# Mutations in an Antibody Fv Against a DUF2383 Domain-Containing Protein

The target is a DUF2383 domain-containing protein from Roseobacteraceae, and the binder is an antibody Fv with a heavy and a light chain. Every structure and outcome below is computed by a model, and none has been confirmed by experiment. Residues are numbered sequentially along each chain.

Target sequence: MTDPQPVSASDDQLSTLQDLLSRSAETHAWFEEMAEKAEPDFRHVALKFRGLHVEQCDRITAIMTALGGEPDRSGGVRAAVNRTSVSLRSLFEEIDDDMMSAVEDAEAQLLAEFDAALSSLAPSRYRDELEQMKGELVTLLSEEPGDA

Starting antibody, the first parent sequence: VH: DVQLQESGPSLVKPSQTLSLTCSVTGDSVSNGVGSWIRKFPGNRLEYMGYVASNGYAYYNPSLKSRISITRDTSKNQYYLDLNSVTTEDTATYYCANNYSMYWGQGTLVTVSA VL: DIVLTQSPATLSVTPGNSVSLSCRASQSVEAALHWYQQKSHESPRLLIKFTKSLNSGIPSRFSGSGSGTDFTLSINSVETEDFGMYFCQQLNPPPYTFGGGTKLEIK

Backbone model:
């Protein structure tokens, strides 16, 4: 009995992490589709976000496993595929300013899932890792101006 | 276009519960994050809390035992309940999206005997 | 809670001149800082997202800079429509606290 929080998590905490993982996987798939279909000028932005999200999905999976959970990325990907085709079609028809705004709206939903997970977890190195991931996402958003 | 609009009483008596509704059009609350912010006389803004797309709610610790933020996805609305109000809760109340930054017009609520 | 300290409290400027508004956080919020303008009887208007990202429809005379604990909103060639209150808000971690505001008034 050496730390205030053991290396395991409650069912409620694991459920919050699963919601975060599902949203991350959905967001990764959304950017995968965007990278395939976006105008060349925007594709590099989509690839940067895709790269971040695939890495973060891997890190969240590892955290859930370390905390005794059974991570599942497949549901989020299937949901993203179904929604993404409709959303991207609408986005490409409404050109320019909406593309980066759509990115920021999608990321805002994921940032809120990070905050939900951070609020549910006790202090630990795993919570610190999630906080770092949130910071990485915020930093990338600040590097890609909304007015381009 | 996303629009948010607050509704509810403009006058509430001390010790009662303040209940406000945020009606959303142009987006679904099932996919969004609804926040409540209030502005006191003297231009001080206070973040009250949010309800996330998965139904998880966060509350500012300063309001902890008095606040509830909920949603109804079928009506496409967010709700704020603030219990046991005092005159210090007199403020303009706003609903807004987290990070996406669409704000309602605000509704002034006065707490007075 | 993260305390955001805005300075100056009031800034008087002649239209055409440039100004900088400061927001200092009590601990690092990385780049999670937004800037708002609020005119009398209006809702806050988002100007800058995530320290530097100009919100859609905001004039390019507005810009943001900084990181960690020290942040600046700059307005090049202030116009008469720019007067009002300016607030910063941090978004890491919750609660997403606001600064006390800077009143920009026309000299």
């Amino acid at each position: 009995m050496t730390d205030p929080q053991p290396v395991s998590a409650s069912d409620d905490q694991l459920s919050t992490l699963q919601d975060l993982l599902s949203r991350s996987a959905e967001t990764h798939a959304w950017f995968e589709e965007m990278a395939e279909k976006a105008e060349p000028d925007f594709r590099h932005v989509a690839l940067k976000f895709r790269g971040l999200h695939v890495e973060q999905c891997d890190r969240i999976t590892a955290i859930m496993t370390a905390l005794g959970g059974e991570p599942d990325r497949s549901g989020g990907v299937r949901a993203a595929v179904n929604r993404t085709s409709v959303s991207l079609r609408s986005l490409f028809e409404e050109i320019d300013d909406d593309m980066m705004s759509a990115v920021e709206d999608a990321e805002a939903q994921l940032l809120a899932e990070f905050d939900a997970a951070l609020s549910s977890l006790a202090p630990s190195r795993y919570r610190d890792e999630l906080e770092q991931m949130k910071g990485e996402l915020v930093t990338l958003l600040s590097e890609e101006p909304g007015d381009a | 276009d996303v629009q948010l609009q607050e509704s509810g009483p403009s006058l509430v008596k001390p010790s009662q519960t303040l209940s406000l509704t945020c009606s959303v059009t142009g987006d679904s609350v099932s996919n969004g994050v609804g926040s409540w912010i209030r502005k006191f006389p003297g231009n001080r803004l206070e973040y009250m809390g949010y309800v996330a797309s998965n139904g998880y709610a966060y509350y500012n610790p300063s309001l902890k035992s008095r606040i509830s933020i909920t949603r109804d996805t079928s009506k496409n609305q967010y709700y704020l309940d603030l219990n046991s109000v005092t005159t210090e809760d007199t403020a303009t109340y706003y609903c807004a999206n987290n990070y996406s930054m669409y704000w309602g017009q605000g509704t002034l609520v006065t707490v007075s005997a | 809670d993260i305390v955001l300290t805005q300075s100056p409290a009031t800034l008087s400027v002649t239209p055409g001149n440039s100004v900088s508004l400061s927001c200092r956080a009590s601990q690092s919020v990385e780049a999670a800082l937004h800037w708002y303008q609020q005119k009398s009887h209006e809702s806050p208007r988002l100007l800058i997202k995530f320290t530097k990202s100009l919100n859609s429809g905001i004039p390019s005379r507005f810009s943001g800079s900084g990181s960690g604990t020290d942040f600046t909103l700059s307005i090049n060639s202030v116009e008469t429509e720019d007067f009002g209150m300016y607030f910063c808000q941090q978004l890491n971690p919750p609660p997403y606290t606001f600064g006390g505001g800077t009143k920009l008034e026309i000299k």

## Light Phe50Ile

Problem: Phe50 sits in CDR-L2. What does the mutation Phe50Ile do to the parent sequence?

Solution: It is predicted to impair binding severely, so Phe50 stays. In the parent, the Phe50 ring packs against target Leu111, Val138 and Leu141. With Ile50 the model finds no dependable bound arrangement. Isoleucine is also greasy, so the likely loss is the breadth of the aromatic ring.

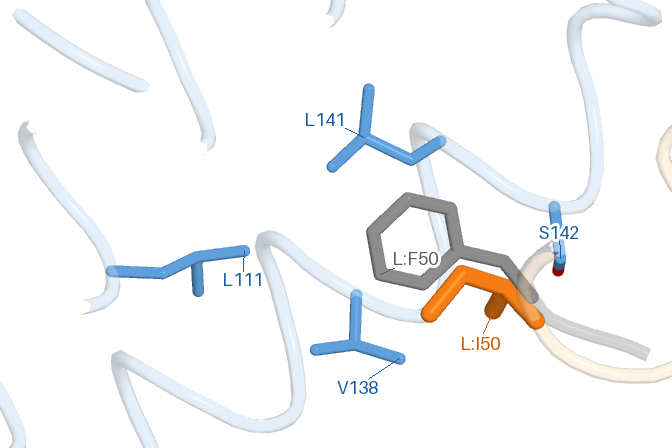
Light Phe50Ile laid onto the earlier design's pose, with the old side chain gray, the new one orange, and target Leu111, Val138, Leu141 and Ser142 blue. These views use one predicted model apiece and draw its polar contacts as dashes; some don't hold up in repeat predictions, and the text doesn't count them.

## Heavy Ser100Arg / Light Ala32Phe

Problem: This step pairs Ser100Arg in CDR-H3 with Ala32Phe in CDR-L1. How do two larger side chains fare?

Solution: Together they are predicted to impair binding by a wide margin, and neither is kept. Before the change, Ser100 only grazes target Ala108 and Ala32 only grazes target Val138. Afterwards no binding mode is predicted with confidence. Added bulk may be hard to fit at such close, small contacts, but the pair cannot show which mutation does the harm.

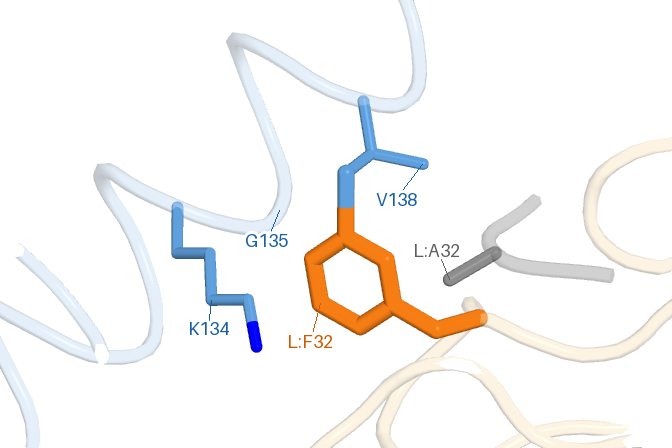
Light Ala32Phe, with target Lys134, Gly135 and Val138.

## Light Ser53Trp

Problem: Ser53 lies in CDR-L2, near the target's 144–146 loop. What if it becomes Trp53?

Solution: Binding is predicted to be strongly impaired, and the parent sequence is unchanged. Ser53 hydrogen-bonds to target Glu104 and to the backbone of Gly146, and packs on Pro145. The model offers no trustworthy pose for Trp53. A large, mostly nonpolar side chain is probably a poor substitute for a small polar one here.

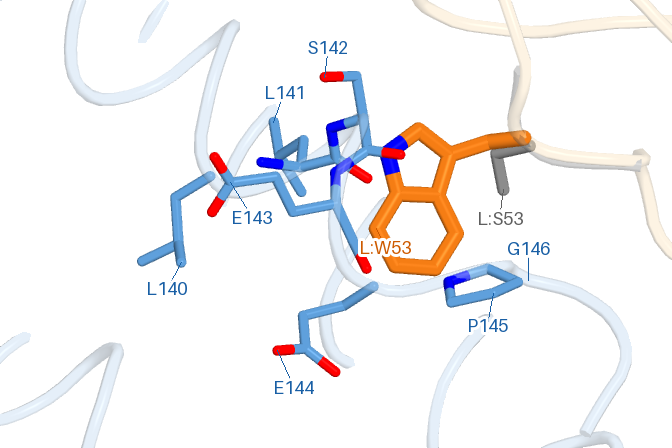
Light Ser53Trp laid onto the earlier design's pose, with target residues Leu140 to Gly146.

## Heavy Ser53Gly / Heavy Tyr99Trp

Problem: Ser53 is in CDR-H2 and Tyr99 in CDR-H3. Can Gly53 and Trp99 replace them together?

Solution: This step is predicted to impair binding, plainly though not drastically, and the parent sequence stands. Ser53 loses its hydrogen bond to target Glu113, and Gly53 merely brushes Gln109. Trp99 still packs on target Ala108 and Leu111, but the hydrogen bond from Tyr99 to Asp115 is gone. New hydrogen bonds from heavy Asn98 to Asp105 and light Asn92 to Lys134 do not make up the difference. The lost polar contacts are a reasonable explanation, shared between the two mutations.

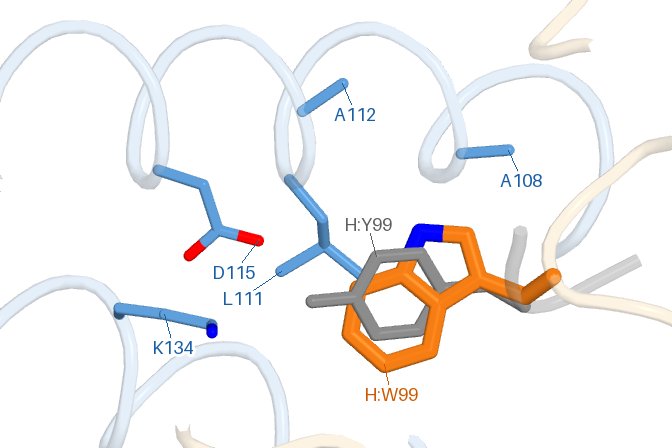
Heavy Tyr99Trp, with target Ala108, Leu111, Ala112, Asp115 and Lys134.

## Heavy Ser53Asp / Heavy Tyr99Gly

Problem: The same two positions now receive Asp53 and Gly99. What follows from a new charge and a missing side chain?

Solution: The pair is predicted to impair binding heavily, and both mutations are dropped. No reliable complex emerges, so neither Ser53's bond to target Glu113 nor Tyr99's contacts with Ala108, Leu111 and Asp115 can be counted on. Asp53 may repel the like-charged Glu113, while Gly99 has no side chain to pack; their shares cannot be separated.

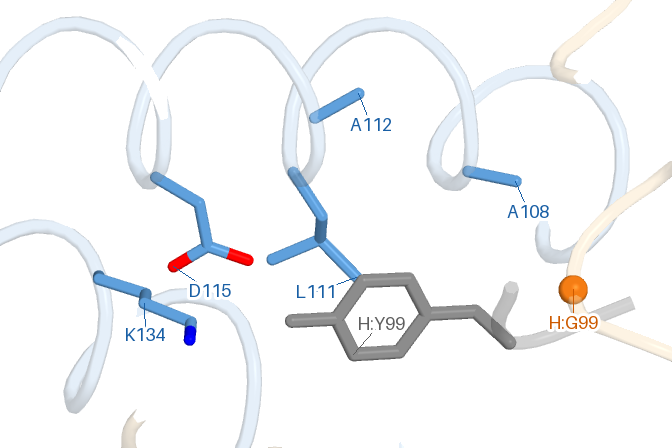
Heavy Tyr99Gly, with target Ala108, Leu111, Ala112, Asp115 and Lys134.

## Light Leu91Met

Problem: Leu91, in CDR-L3, meets target Lys134 through a backbone hydrogen bond. Does its side chain matter?

Solution: Apparently so: Leu91Met is predicted to impair binding greatly, and Leu91 remains. The model no longer settles on a convincing pose. Because methionine could in principle make the same backbone bond, the listed contacts do not explain the result.

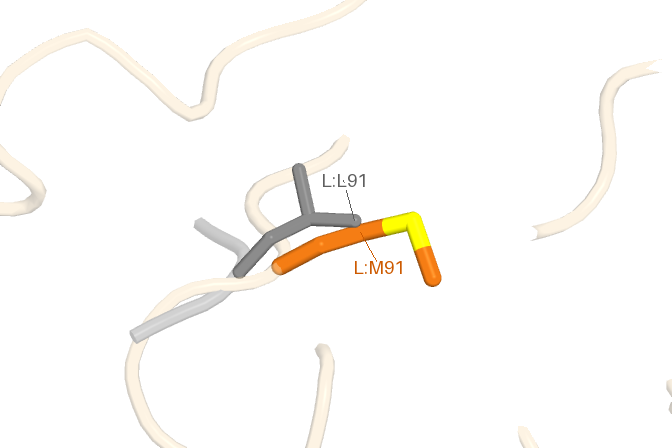
Light Leu91Met, with no target residue close enough to be drawn.

## Light Phe50Leu

Problem: Would Leu50, another greasy side chain, serve in place of Phe50 in CDR-L2?

Solution: No; a large impairment of binding is predicted, and the parent sequence keeps Phe50. The ring's packing on target Leu111, Val138 and Leu141 gives way to a complex the model cannot place confidently. As with Ile50, hydrophobic character alone seems insufficient without the aromatic ring.

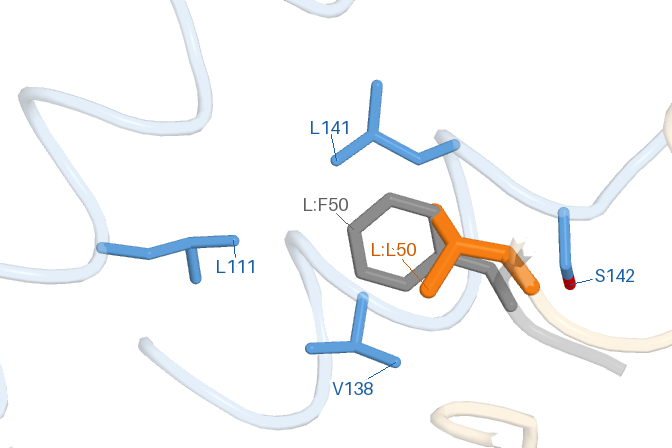
Light Phe50Leu, with target Leu111, Val138, Leu141 and Ser142.

## Heavy Tyr99Ile

Problem: Tyr99Ile is made alone in CDR-H3. What becomes of the interface when the side chain is aliphatic?

Solution: The mutation is predicted to impair binding clearly, so it is not carried forward. The whole pose shifts: Ile99 packs on target Ala112 instead of Ala108 and Leu111, and the hydrogen bond to Asp115 disappears. Heavy Asn54 now packs on Asp19, light Asn92 hydrogen-bonds to Lys134 and light Pro94 packs on Asp115, without rescuing the design. Isoleucine lacks both the ring and the hydroxyl of tyrosine, which probably accounts for the loss.

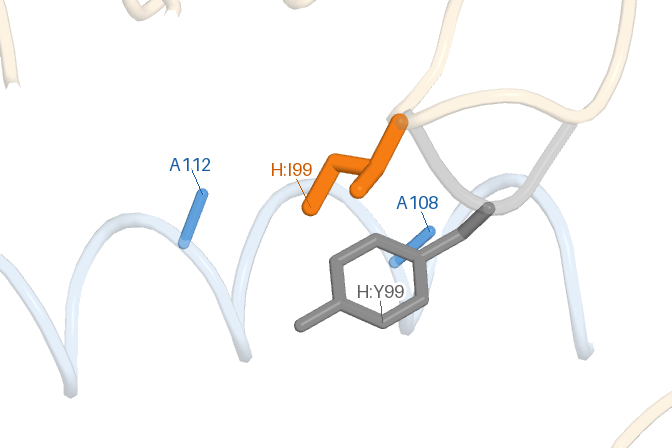
Heavy Tyr99Ile, with the old binder laid onto the new pose and target Ala108 and Ala112 shown.

## Heavy Ser53Glu / Light Asn92Gln

Problem: Glu53 enters CDR-H2 while Gln92 enters CDR-L3. Do these longer side chains suit the target?

Solution: Their combination is predicted to impair binding badly, and the parent sequence stays. Ser53 had hydrogen-bonded to target Glu113, and Asn92 had packed on Lys134; now no pose is credible. Repulsion between Glu53 and Glu113 is a plausible cause, but the effect of Asn92Gln is not isolated.

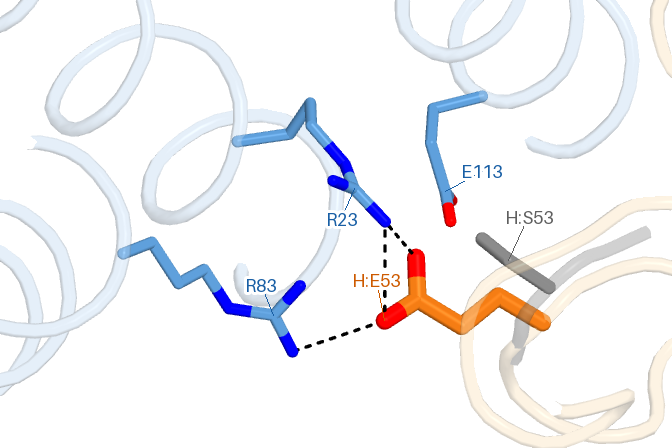
Heavy Ser53Glu, with target Arg23, Arg83 and Glu113.

## Heavy Val33Asp

Problem: Val33, in CDR-H1, packs on target Ala112. What happens when this nonpolar residue becomes an acid?

Solution: Val33Asp is predicted to improve binding by a large margin, and it joins the parent sequence. Asp33 still packs on Ala112, and heavy Tyr102 gains a hydrogen bond to target Asp105. That bond may help, but the contacts do not fully explain so large a gain.

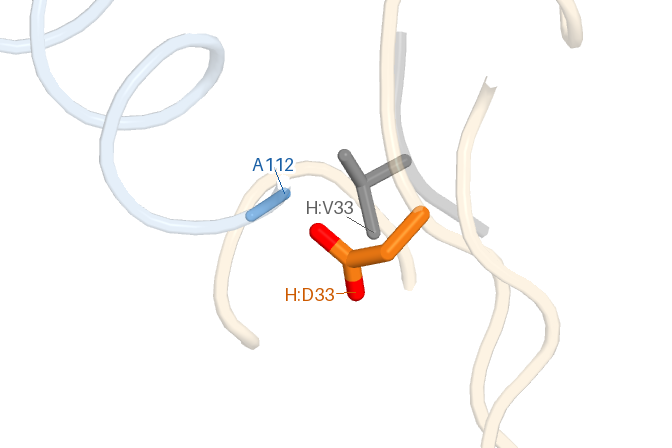
Heavy Val33Asp, with target Ala112.

## Heavy Asn54Ser / Light Ser53Arg

Problem: Starting from the parent with Asp33, this step puts Ser54 in CDR-H2 and Arg53 in CDR-L2. How do they perform?

Solution: The pair is predicted to improve binding, and both mutations are carried forward. Ser54 keeps the hydrogen bond and packing that Asn54 made with target Asp19. Arg53 replaces Ser53's hydrogen bonds to Glu104 and the backbone of Gly146 with a salt bridge to Glu104, a hydrogen bond to the backbone of Glu144, and packing on Met100, Glu104 and Ser142. Heavy Tyr56 also gains contacts with Thr16 and the backbone of Ser120. Arginine's positive charge suits this acidic patch and likely contributes, though the two mutations were not tested apart.

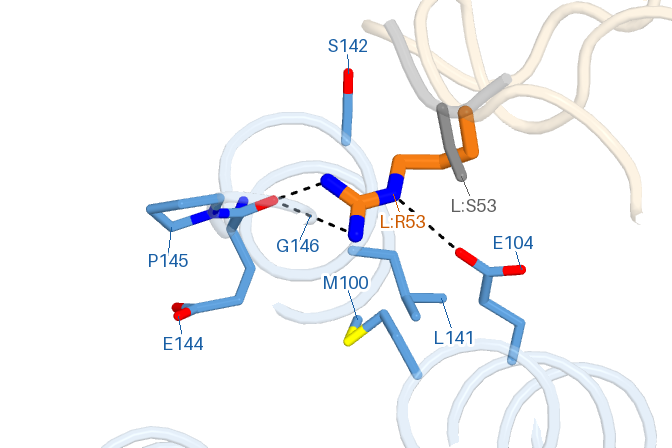
Light Ser53Arg, with target Met100, Glu104, Leu141, Ser142, Glu144, Pro145 and Gly146.

## Heavy Ser30Asn / Light Lys49Gln

Problem: Ser30 is in CDR-H1, and Lys49 is a light-chain framework residue. Can Asn30 and Gln49 take over?

Solution: Binding is predicted to be impaired severely, and the parent sequence is retained. Ser30 makes only slight contact with target Arg23, whereas Lys49 forms a salt bridge with Glu104. The model gives no firm pose for the pair. Neutral glutamine cannot keep that salt bridge, a likely factor, though Ser30Asn may also play a part.

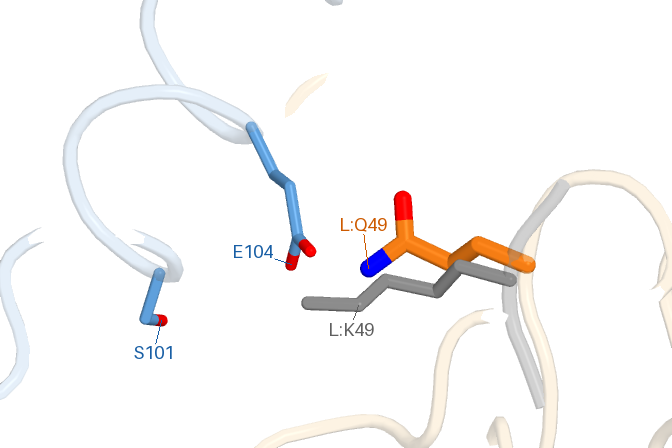
Light Lys49Gln laid onto the earlier design's pose, with target Ser101 and Glu104.

## Light Arg53Tyr / Light Leu91Val

Problem: What if the newly gained Arg53 becomes Tyr53 while Leu91 in CDR-L3 becomes Val91?

Solution: Together they are predicted to impair binding profoundly, so Arg53 and Leu91 stay. Arg53's salt bridge with target Glu104 cannot be made by uncharged tyrosine, which may explain part of the loss. Leu91 contributes a backbone hydrogen bond to Lys134, which valine need not abolish. With no dependable pose, the two effects remain entangled.

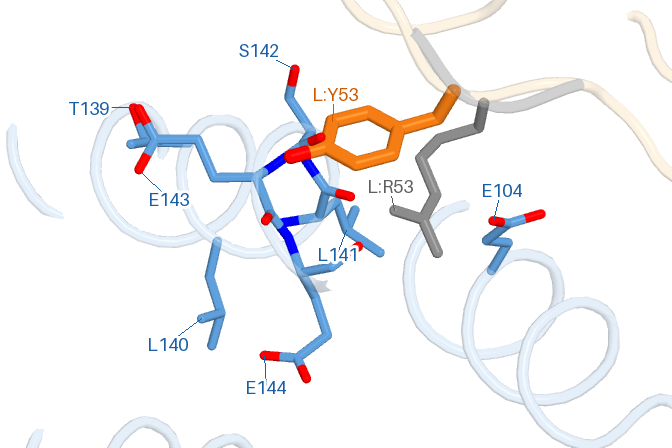
Light Arg53Tyr laid onto the earlier design's pose, with target Glu104 and residues Thr139 to Glu144.

## Heavy Tyr99Glu

Problem: In the current parent, Tyr99 packs on target Ala108, Leu111 and Ala112 and hydrogen-bonds to Asp115 and Lys134. Could Glu99 do its work?

Solution: The prediction is a severe impairment of binding, and Tyr99 is kept. The bound arrangement is no longer confidently modelled. Glutamate is polar but has no aromatic ring to cover the nonpolar residues, and its negative charge may sit badly beside Asp115.

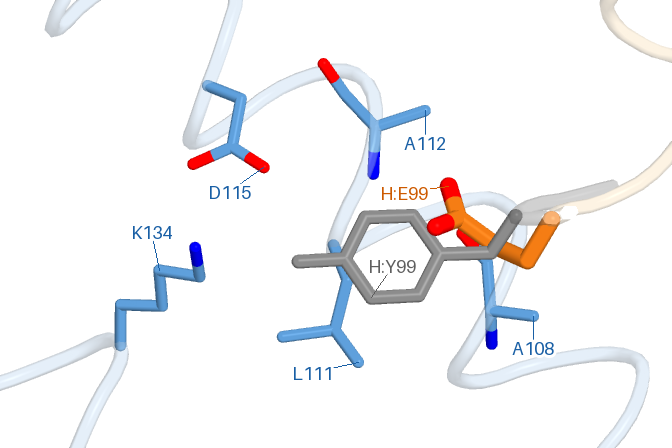
Heavy Tyr99Glu laid onto the earlier design's pose, with target Ala108, Leu111, Ala112, Asp115 and Lys134.

## Heavy Ala52Thr

Problem: Ala52, in CDR-H2, lightly touches target Ala116. What does the slightly larger Thr52 change?

Solution: It is predicted to impair binding strongly, and the parent sequence keeps Ala52. Thr52 does pack on Ala116, but elsewhere heavy Asn31 loses its backbone hydrogen bond to Arg23, and Tyr56 loses its packing on Ser119 and its hydrogen bond to that residue's backbone. The extra bulk may push neighbouring contacts out of place.

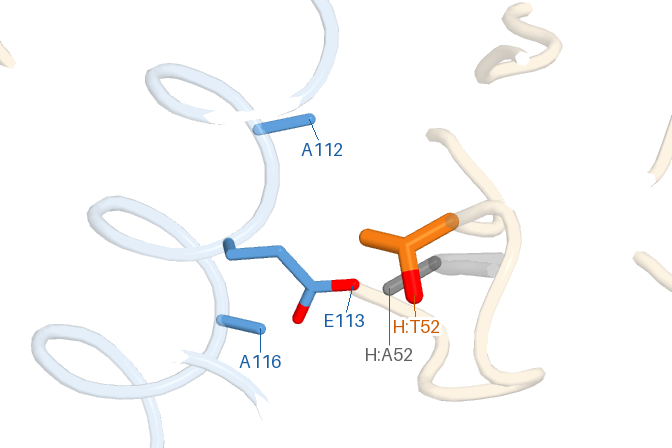
Heavy Ala52Thr, with target Ala112, Glu113 and Ala116.

## Heavy Asn31Tyr / Heavy Tyr99Arg

Problem: Tyr31 is placed in CDR-H1 and Arg99 in CDR-H3. Does this exchange help?

Solution: The pair is predicted to impair binding severely, and neither mutation is adopted. Asn31 had a backbone hydrogen bond to target Arg23, and Tyr99 its packing and hydrogen bonds; no pose now holds with confidence. Arg99 lacks an aromatic ring and brings positive charge near Lys134, a possible cause, but Asn31Tyr may share the blame.

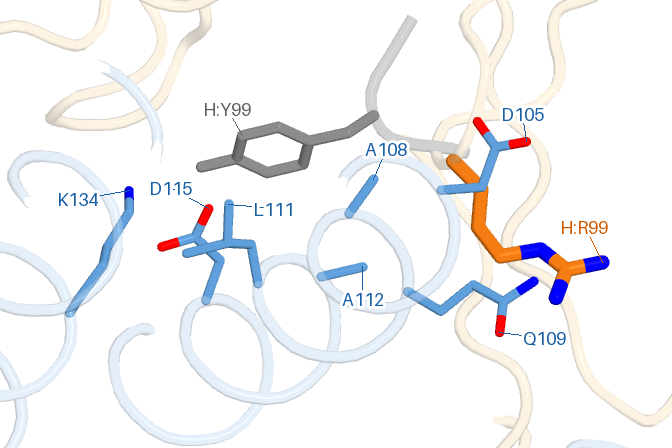
Heavy Tyr99Arg laid onto the earlier design's pose, with target Asp105, Ala108, Gln109, Leu111, Ala112, Asp115 and Lys134.

## The Final Design

The best design overall is the parent sequence carrying heavy Val33Asp, heavy Asn54Ser and light Ser53Arg. Its binding is predicted to be far better than that of the starting antibody, with a confidently modelled interface.

Final sequence: VH: DVQLQESGPSLVKPSQTLSLTCSVTGDSVSNGDGSWIRKFPGNRLEYMGYVASSGYAYYNPSLKSRISITRDTSKNQYYLDLNSVTTEDTATYYCANNYSMYWGQGTLVTVSA VL: DIVLTQSPATLSVTPGNSVSLSCRASQSVEAALHWYQQKSHESPRLLIKFTKRLNSGIPSRFSGSGSGTDFTLSINSVETEDFGMYFCQQLNPPPYTFGGGTKLEIK

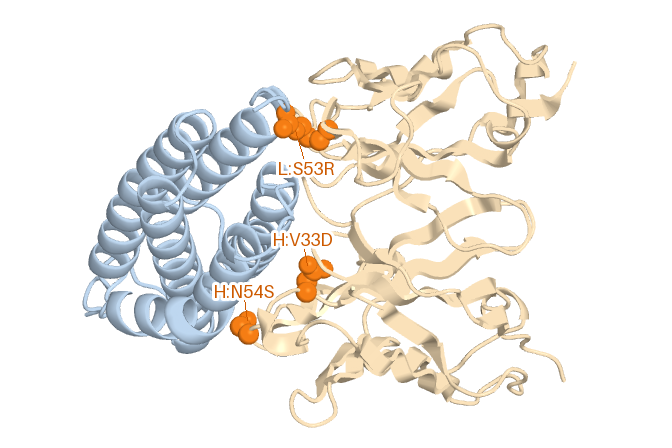
The whole final complex, with the target pale blue, the binder pale orange, and the side chains that differ from the start shown as orange spheres.

## What This Target Wants From a Binder

The predictions favor an aromatic residue at light position 50, against target Leu111 and Leu141; Ile and Leu both fail there. At heavy position 99 they favor tyrosine, which joins a ring to a hydroxyl: no replacement tried holds up, though some came with a second mutation.

Around target Glu104, positive charge looks favorable, supplied by light Lys49 and Arg53, although the evidence for each comes partly from paired mutations. Heavy Asp33 is the clearest single gain, even if its contacts only partly say why. Small residues appear to suit heavy positions 52 and 53, and acids at 53, facing target Glu113, are best avoided. Light Leu91 is also best left alone, for reasons the contacts do not reveal.